# Mutations at the interface of a nanobody with an Mrr-like domain

The starting design is a nanobody (VHH) that sits on a largely helical face of its target, the restriction system protein Mrr-like N-terminal domain-containing protein from Chloroflexota.

Target sequence: MVSSDFNREDIEIAVLRAVIELGEKADIKEIYQRISSHLPKLSQQEVDKVVRWGKESLVQKDELRFNPLGSYDITDSGKLRVKQSSQT

Starting nanobody: EVQLVESGGGLVQTGDSLRLSCAASGSILVIFWMAWFRQAPGKQRELVARVDFLGLTEYADFAKVRFTISRDTAKQTVYLQMSSLRPEDTAVYYCAVKGVRRIYWGQGTQVTVSS

Structure prediction before any mutation:
Amino acid sequence: MVSSDFNREDIEIAVLRAVIELGEKADIKEIYQRISSHLPKLSQQEVDKVVRWGKESLVQKDELRFNPLGSYDITDSGKLRVKQSSQT
Amino acid sequence: EVQLVESGGGLVQTGDSLRLSCAASGSILVIFWMAWFRQAPGKQRELVARVDFLGLTEYADFAKVRFTISRDTAKQTVYLQMSSLRPEDTAVYYCAVKGVRRIYWGQGTQVTVSS
Repeated sequence: MVSSDFNREDIEIAVLRAVIELGEKADIKEIYQRISSHLPKLSQQEVDKVVRWGKESLVQKDELRFNPLGSYDITDSGKLRVKQSSQT
Repeated sequence: EVQLVESGGGLVQTGDSLRLSCAASGSILVIFWMAWFRQAPGKQRELVARVDFLGLTEYADFAKVRFTISRDTAKQTVYLQMSSLRPEDTAVYYCAVKGVRRIYWGQGTQVTVSS
């Protein structure tokens, strides 16, 4: 079991980074496909768990915001966290 | 545990080319950048080249013309194509990968360029 061993911060950062790579806004299918392509050894269920848990956690933290048109938009706080994590 | 495994080093002659490879031995959920450093005898470890998760590259001045960094994100692998090698390029080459909480380092691969 690979994805059940990932810690919470890694999951959150993975989703934030995927949204940045996709132009700072992305629907859930785009996020899923990006993460799946980067981690081809994870099962579909594992990727789904990462994406769904990650986006829910990030919305609660105001690092992503759900757009009524069906996208998740990264916030300034989400971008800052990725920048800080990449530099430390 | 994730380990970085370098390969491709060796003894070559001035003017030769080498391609170094470095692959992670496990899944790293997030990679912010992958890089090559080198350390010649009696010198400090120095950056050779780095590629970040957006694909942006950075090269040391000595590497800008002769070396090319590239990556395969699906394989968690970084490459260094070295051309027109010189004796001054003789060093141990290390790969490095920045994850969320740490930088992973390989154990290094020796490159020796004879005249």

Numbering is sequential along each chain and follows no antibody scheme. In CDR1, Leu29, Val30 and Phe32 cover a mostly nonpolar target surface that includes Phe6, Ile13, Ala14 and Val82, while CDR2 lies against target Arg17, Ile20 and Glu21. In CDR3, Val100 and Arg101 meet the target around Asp10, and Lys98 reaches its C-terminal end.

All structures and binding outcomes here are computed predictions, not measurements. Each candidate is made from, and compared with, the best nanobody so far, called the incumbent.

## Ile28→Phe + Phe32→Leu

In CDR1, Ile28 grazes target Leu39, and Phe32 rests on target Ile13, Val82, Ser85 and Ser86. The candidate outperforms the starting design in silico and becomes the incumbent.

Phe28 remains peripheral, and Leu32 keeps only the serines. Nanobody Trp33 gains packing and a hydrogen bond at target Ser86, and nanobody Phe53 reaches target Val82, although framework Thr73 leaves target His38. The smaller leucine may let its neighbours settle closer, but neither mutation is tested alone.

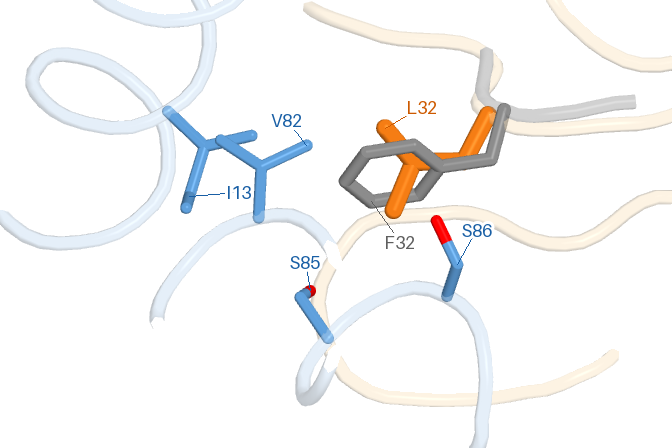
Phe32→Leu, with the old side chain gray, the new one orange, and target Ile13, Val82, Ser85 and Ser86 blue. Dashes in these pictures mark polar contacts in a single prediction; the text goes by what most predictions agree on, which may be fewer bonds.

## Thr57→Ala

Thr57 of CDR2 has no stable contact with the target. The mutation is predicted to be neutral, and the incumbent stays. Alanine also finds no partner, suggesting that this side chain matters little to the interface.

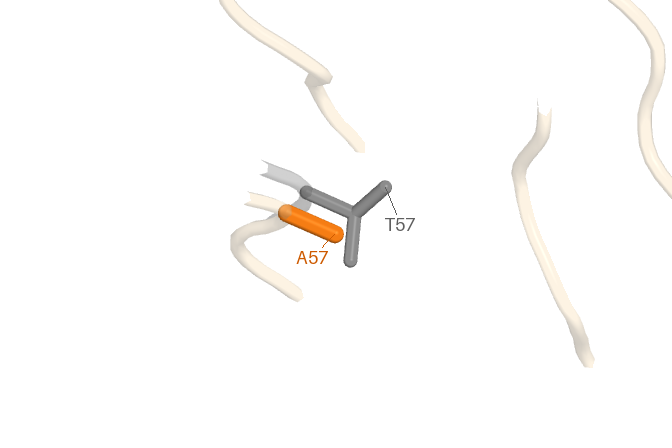
Thr57→Ala, with no target residue near enough to draw.

## Leu29→Phe + Trp33→Tyr

Leu29 covers target Phe6, Asp10, Ile11, Ala14 and Leu39, while Trp33 lies against target Ser86 and hydrogen-bonds to its backbone. This CDR1 pair is predicted to be tolerated, without gain, and is not kept.

Phe29 retains all those partners except Ala14, whereas Tyr33 only brushes Ser86. The tryptophan's hydrogen bond thus appears dispensable in this combination.

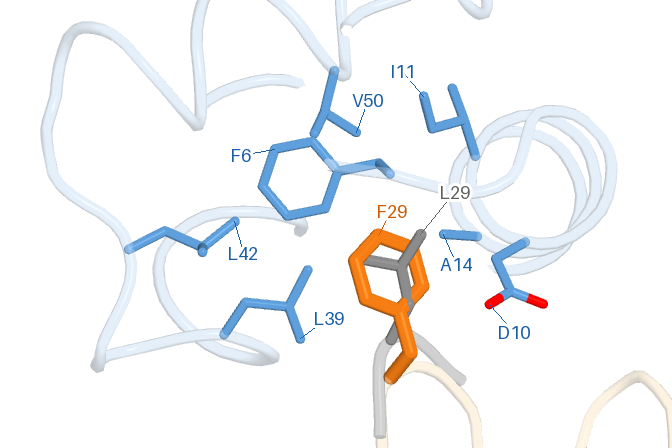
Leu29→Phe among target Phe6, Asp10, Ile11, Ala14, Leu39, Leu42 and Val50.

## Ile31→Met + Arg101→Ile

The backbone of CDR1 Ile31 hydrogen-bonds to target Arg17, and CDR3 Arg101 forms a salt bridge with target Asp10. The candidate is expected to be a far weaker binder and is dropped.

It cannot be placed reliably on the target. Loss of the charge pair is a plausible cause, though the methionine may contribute.

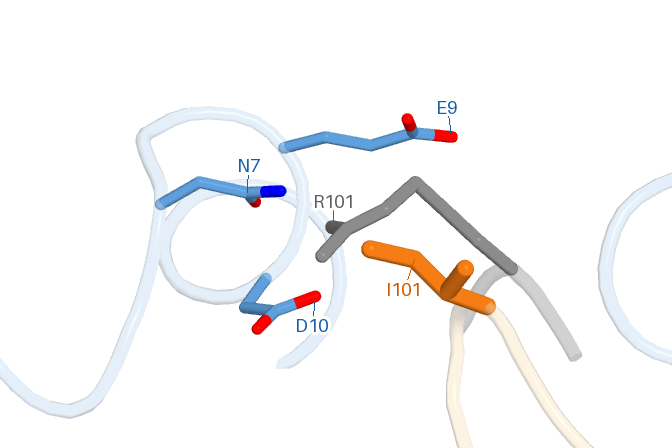
Arg101→Ile beside target Asn7, Glu9 and Asp10.

## Val30→Gln + Leu54→Asn

Val30 in CDR1 touches target Ile13, Ala14 and Arg17, and Leu54 in CDR2 touches target Ile20 and Glu21. The pair is predicted to be severely damaging and is discarded.

No dependable binding arrangement emerges. Both mutations put polar amides where aliphatic groups met the target helix, and burying either may be costly.

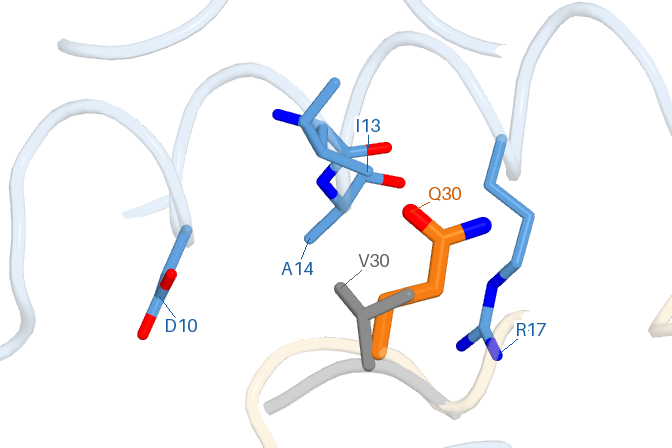
Val30→Gln, with the variant overlaid on the earlier design's pose, near target Asp10, Ile13, Ala14 and Arg17.

## Arg101→Ser

Arg101, the salt-bridge partner of target Asp10, is now mutated alone. The candidate underperforms in silico by a wide margin, so arginine stays.

Ser101 makes no lasting contact. A short, uncharged side chain presumably can neither reach nor complement this acidic patch.

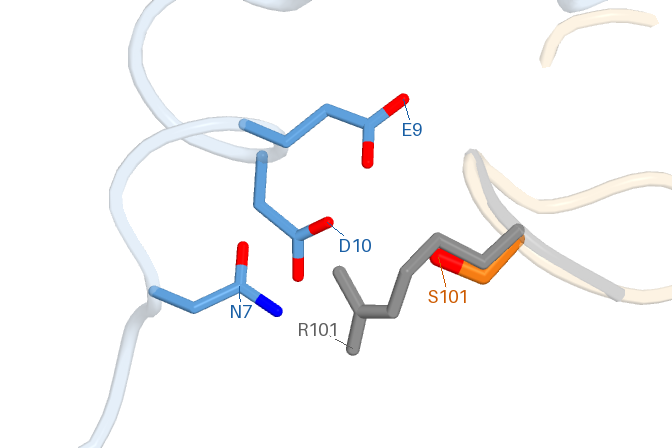
Arg101→Ser with target Asn7, Glu9 and Asp10.

## Trp33→Asn + Leu56→Arg

Trp33 holds target Ser86 by packing and a hydrogen bond, while Leu56 of CDR2 has no consistent partner. Together the mutations are predicted to be strongly deleterious, and the incumbent stands.

The candidate's position on the target is uncertain. Loss of the aromatic ring is the likelier cause, since only Trp33 was at the interface.

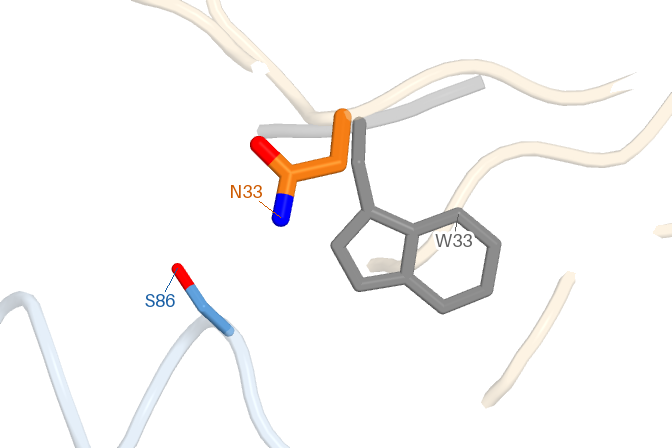
Trp33→Asn next to target Ser86.

## Leu56→Arg + Ile103→Arg

Leu56 lies off the interface, and Ile103 of CDR3 only skims target Thr88. This candidate is expected to be a stronger binder, and both mutations are carried forward.

Arg103 hydrogen-bonds to the backbone of target Thr88, while Arg56 remains unengaged. Arginine's long reach to a backbone acceptor may explain the gain, although the two effects are not separated.

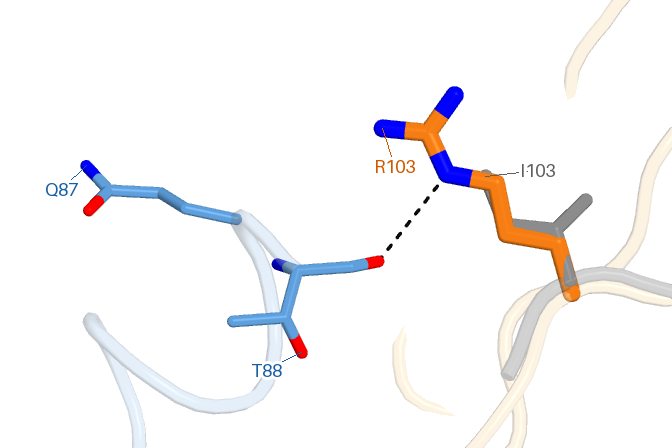
Ile103→Arg near target Gln87 and Thr88.

## Trp33→Asn + Phe53→Trp

Trp33 engages target Ser86, and Phe53 of CDR2 nestles among target Arg17, Ile20, Glu21 and Val82. The combination is predicted to be highly damaging and is set aside.

No convincing complex results. Trp33→Asn is now common to two large losses, which casts suspicion on it, but Trp53 could also be too bulky.

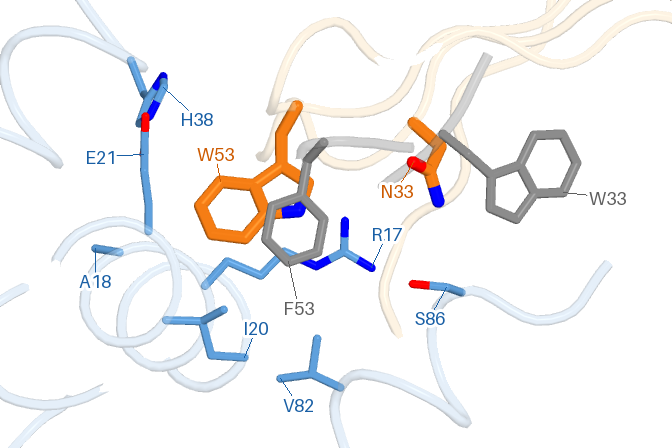
Trp33→Asn + Phe53→Trp amid target residues including Arg17, Ile20, Glu21, Val82 and Ser86.

## Leu29→Phe + Arg101→Val

Leu29 occupies the patch around target Phe6, and its backbone bonds to target Arg17. In this incumbent, Arg101 pairs with target Asp10, hydrogen-bonds to Asn7 and touches Glu9. The candidate underperforms greatly in silico and is not retained.

Val101 disengages and Phe29 merely grazes target Asp10 and Leu39, although nanobody Phe28 and Leu32 pick up target Phe6 and Ser86, respectively. Given the earlier tolerance of Phe29 and the cost of Ser101, the missing arginine is probably responsible.

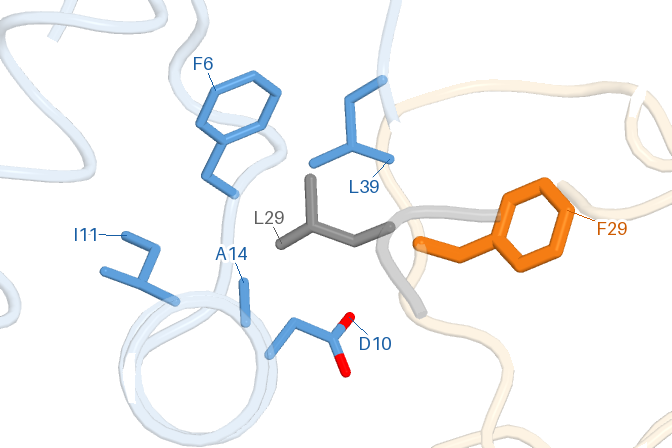
Leu29→Phe with target Phe6, Asp10, Ile11, Ala14 and Leu39.

## Leu32→Ser + Leu54→His

Leu32 leans on target Ser85, and Leu54 on target Ile20 and Glu21. A much weaker binder is expected, so both leucines remain.

The docking is too uncertain to assign contacts. Either polar replacement may remove useful nonpolar packing.

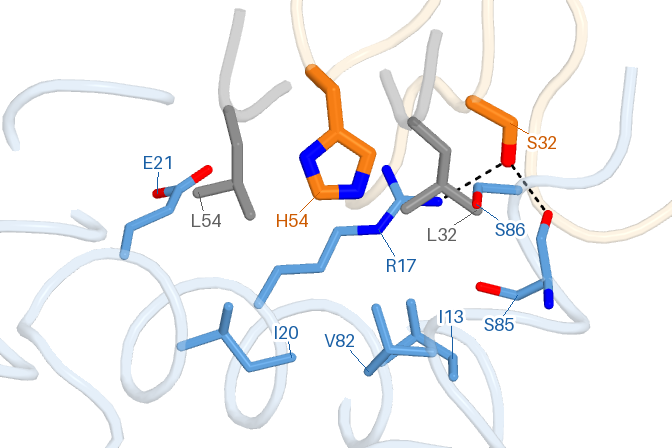
Leu32→Ser + Leu54→His with target Ile13, Arg17, Ile20, Glu21, Val82, Ser85 and Ser86.

## Lys98→Arg + Arg103→Ser

In CDR3, Lys98 bonds to the backbone of target Ser85 and touches Thr88, whose backbone accepts a bond from nanobody Arg103. The pair is predicted to be deleterious and is not adopted.

Arg98 bonds to the target backbone at Ser85 and Gln87 and contacts Ser86, but Ser103 hardly reaches target Thr88. The loss at position 103 may outweigh the additions at 98.

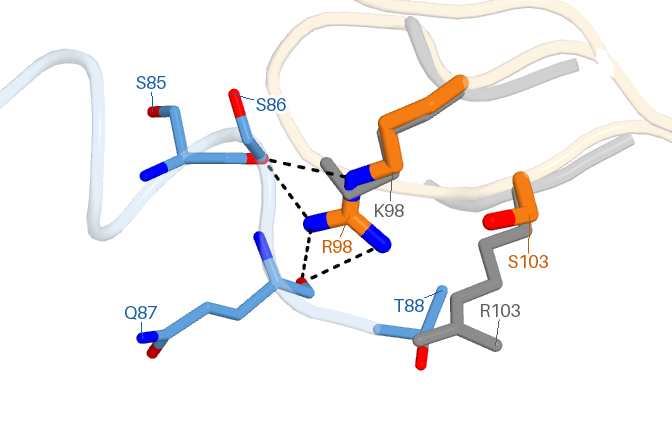
Lys98→Arg + Arg103→Ser along target Ser85, Ser86, Gln87 and Thr88.

## Val30→Phe

Val30 fits against target Ile13, Ala14 and Arg17. The mutation is predicted to be very damaging, and valine is retained.

Phe30 instead meets target Asp10, Ala14 and Leu39. Nanobody Leu29 loses target Phe6, Asp10 and Ile11, while nanobody Phe28 gains target Phe6 and Leu42. The ring seems too large for the valine's site, forcing CDR1 to repack.

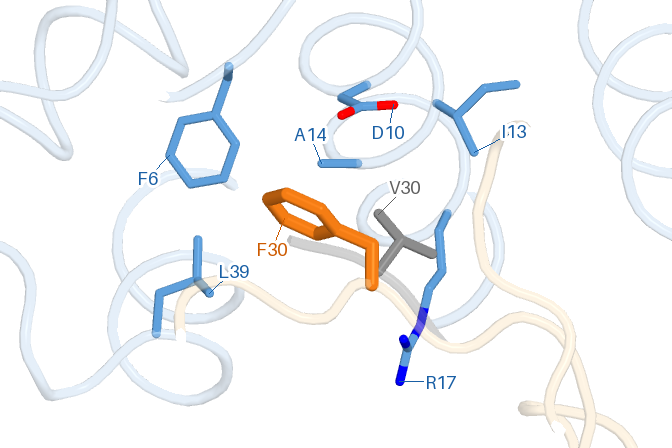
Val30→Phe among target Phe6, Asp10, Ile13, Ala14, Arg17 and Leu39.

## Leu32→Val

Leu32 contacts target Ser85. The valine candidate underperforms in silico, leaving the incumbent in place.

Val32 shifts to target Ser86. Nanobody Phe53 exchanges target Ile20 for Ile13 and a backbone bond to Arg17, and nanobody Leu29 and Val30 lose target Ala14 and Arg17, respectively. The shorter, β-branched side chain may alter how the loops sit.

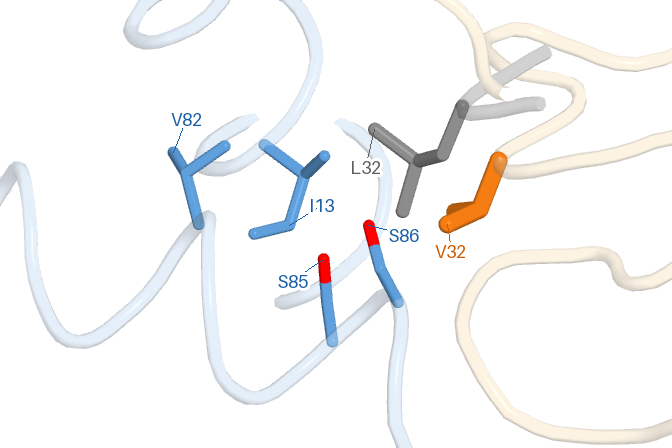
Leu32→Val beside target Ile13, Val82, Ser85 and Ser86.

## Leu32→Pro

The same leucine, resting on target Ser85, becomes proline. This is predicted to be severely deleterious and is rejected.

The nanobody has no well-defined placement. Proline restricts the backbone and removes its amide hydrogen, which probably distorts CDR1.

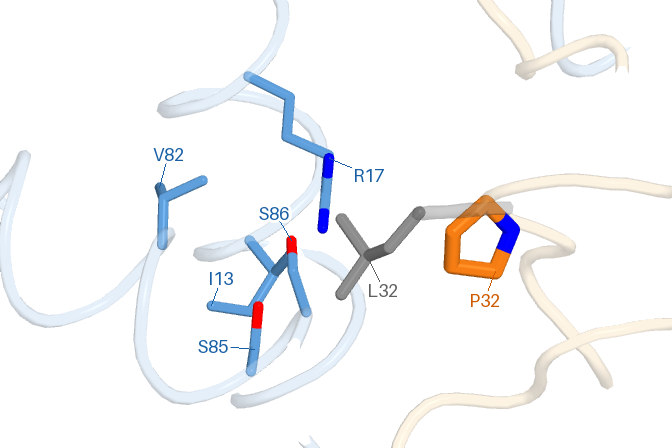
Leu32→Pro with target Ile13, Arg17, Val82, Ser85 and Ser86.

## Ser27→Thr

Ser27 of CDR1 makes glancing contact with target Val2. The mutation is predicted to be advantageous, and the candidate becomes the incumbent.

Thr27 only brushes target Leu39, Lys41 and Leu42, but nanobody Phe28 takes over target Phe6, Asp10 and Ile11 from its neighbour Leu29. The benefit is probably indirect, with threonine favoring a loop shape that seats the ring in this hydrophobic patch.

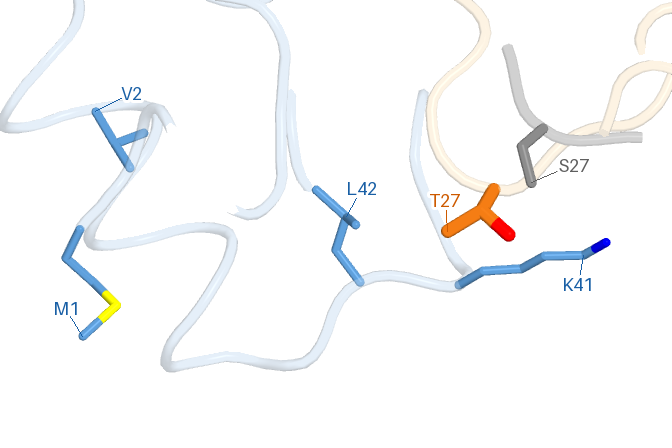
Ser27→Thr near target Met1, Val2, Lys41 and Leu42.

## Ser27→Thr + Ile28→Phe + Phe32→Leu + Leu56→Arg + Ile103→Arg

The best design overall carries these five mutations. It is expected to be a far stronger binder than the starting design, and its interface is modelled with confidence.

Its sequence: EVQLVESGGGLVQTGDSLRLSCAASGTFLVILWMAWFRQAPGKQRELVARVDFLGRTEYADFAKVRFTISRDTAKQTVYLQMSSLRPEDTAVYYCAVKGVRRRYWGQGTQVTVSS

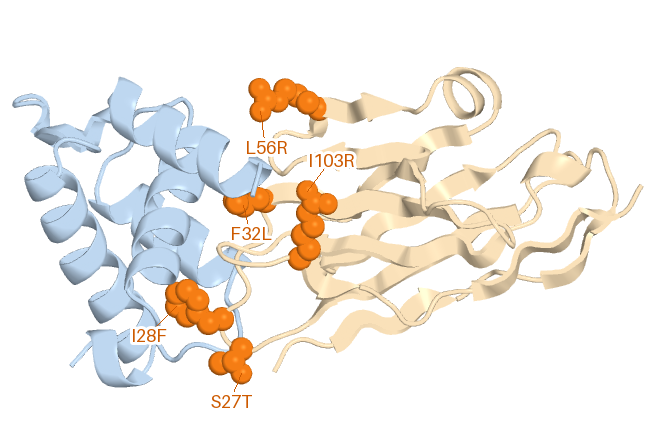
The whole complex, with the target pale blue, the nanobody pale orange, and side chains that differ from the start as orange spheres.

## What the target wants from a binder

The predictions favor a hydrophobic CDR1 with closely fitted side chains. Phe28, apparently helped by Thr27, covers the target patch of Phe6, Ile11, Ala14, Leu39, Leu42 and Val50. Compact Val30 sits on the target helix, and the Ile31 backbone bonds to target Arg17. Leucine at 32 and probably an aromatic ring at 33 suit target Ser85 and Ser86. In CDR2, Phe53 and Leu54 extend the nonpolar contact to target Ile20.

In CDR3, the clearest preference is for Arg101, which pairs with target Asp10 while nanobody Val100 packs alongside. Long hydrogen-bond donors at 98 and 103 appear to suit the target's C-terminal backbone, although Arg103 is not among the best design's main contacts.

The predictions disfavor removing Arg101, a bulky ring at 30, and valine or proline at 32. Asparagine at 33 and polar residues at 30, 32 or 54 also look unfavorable, though that evidence comes only from paired mutations.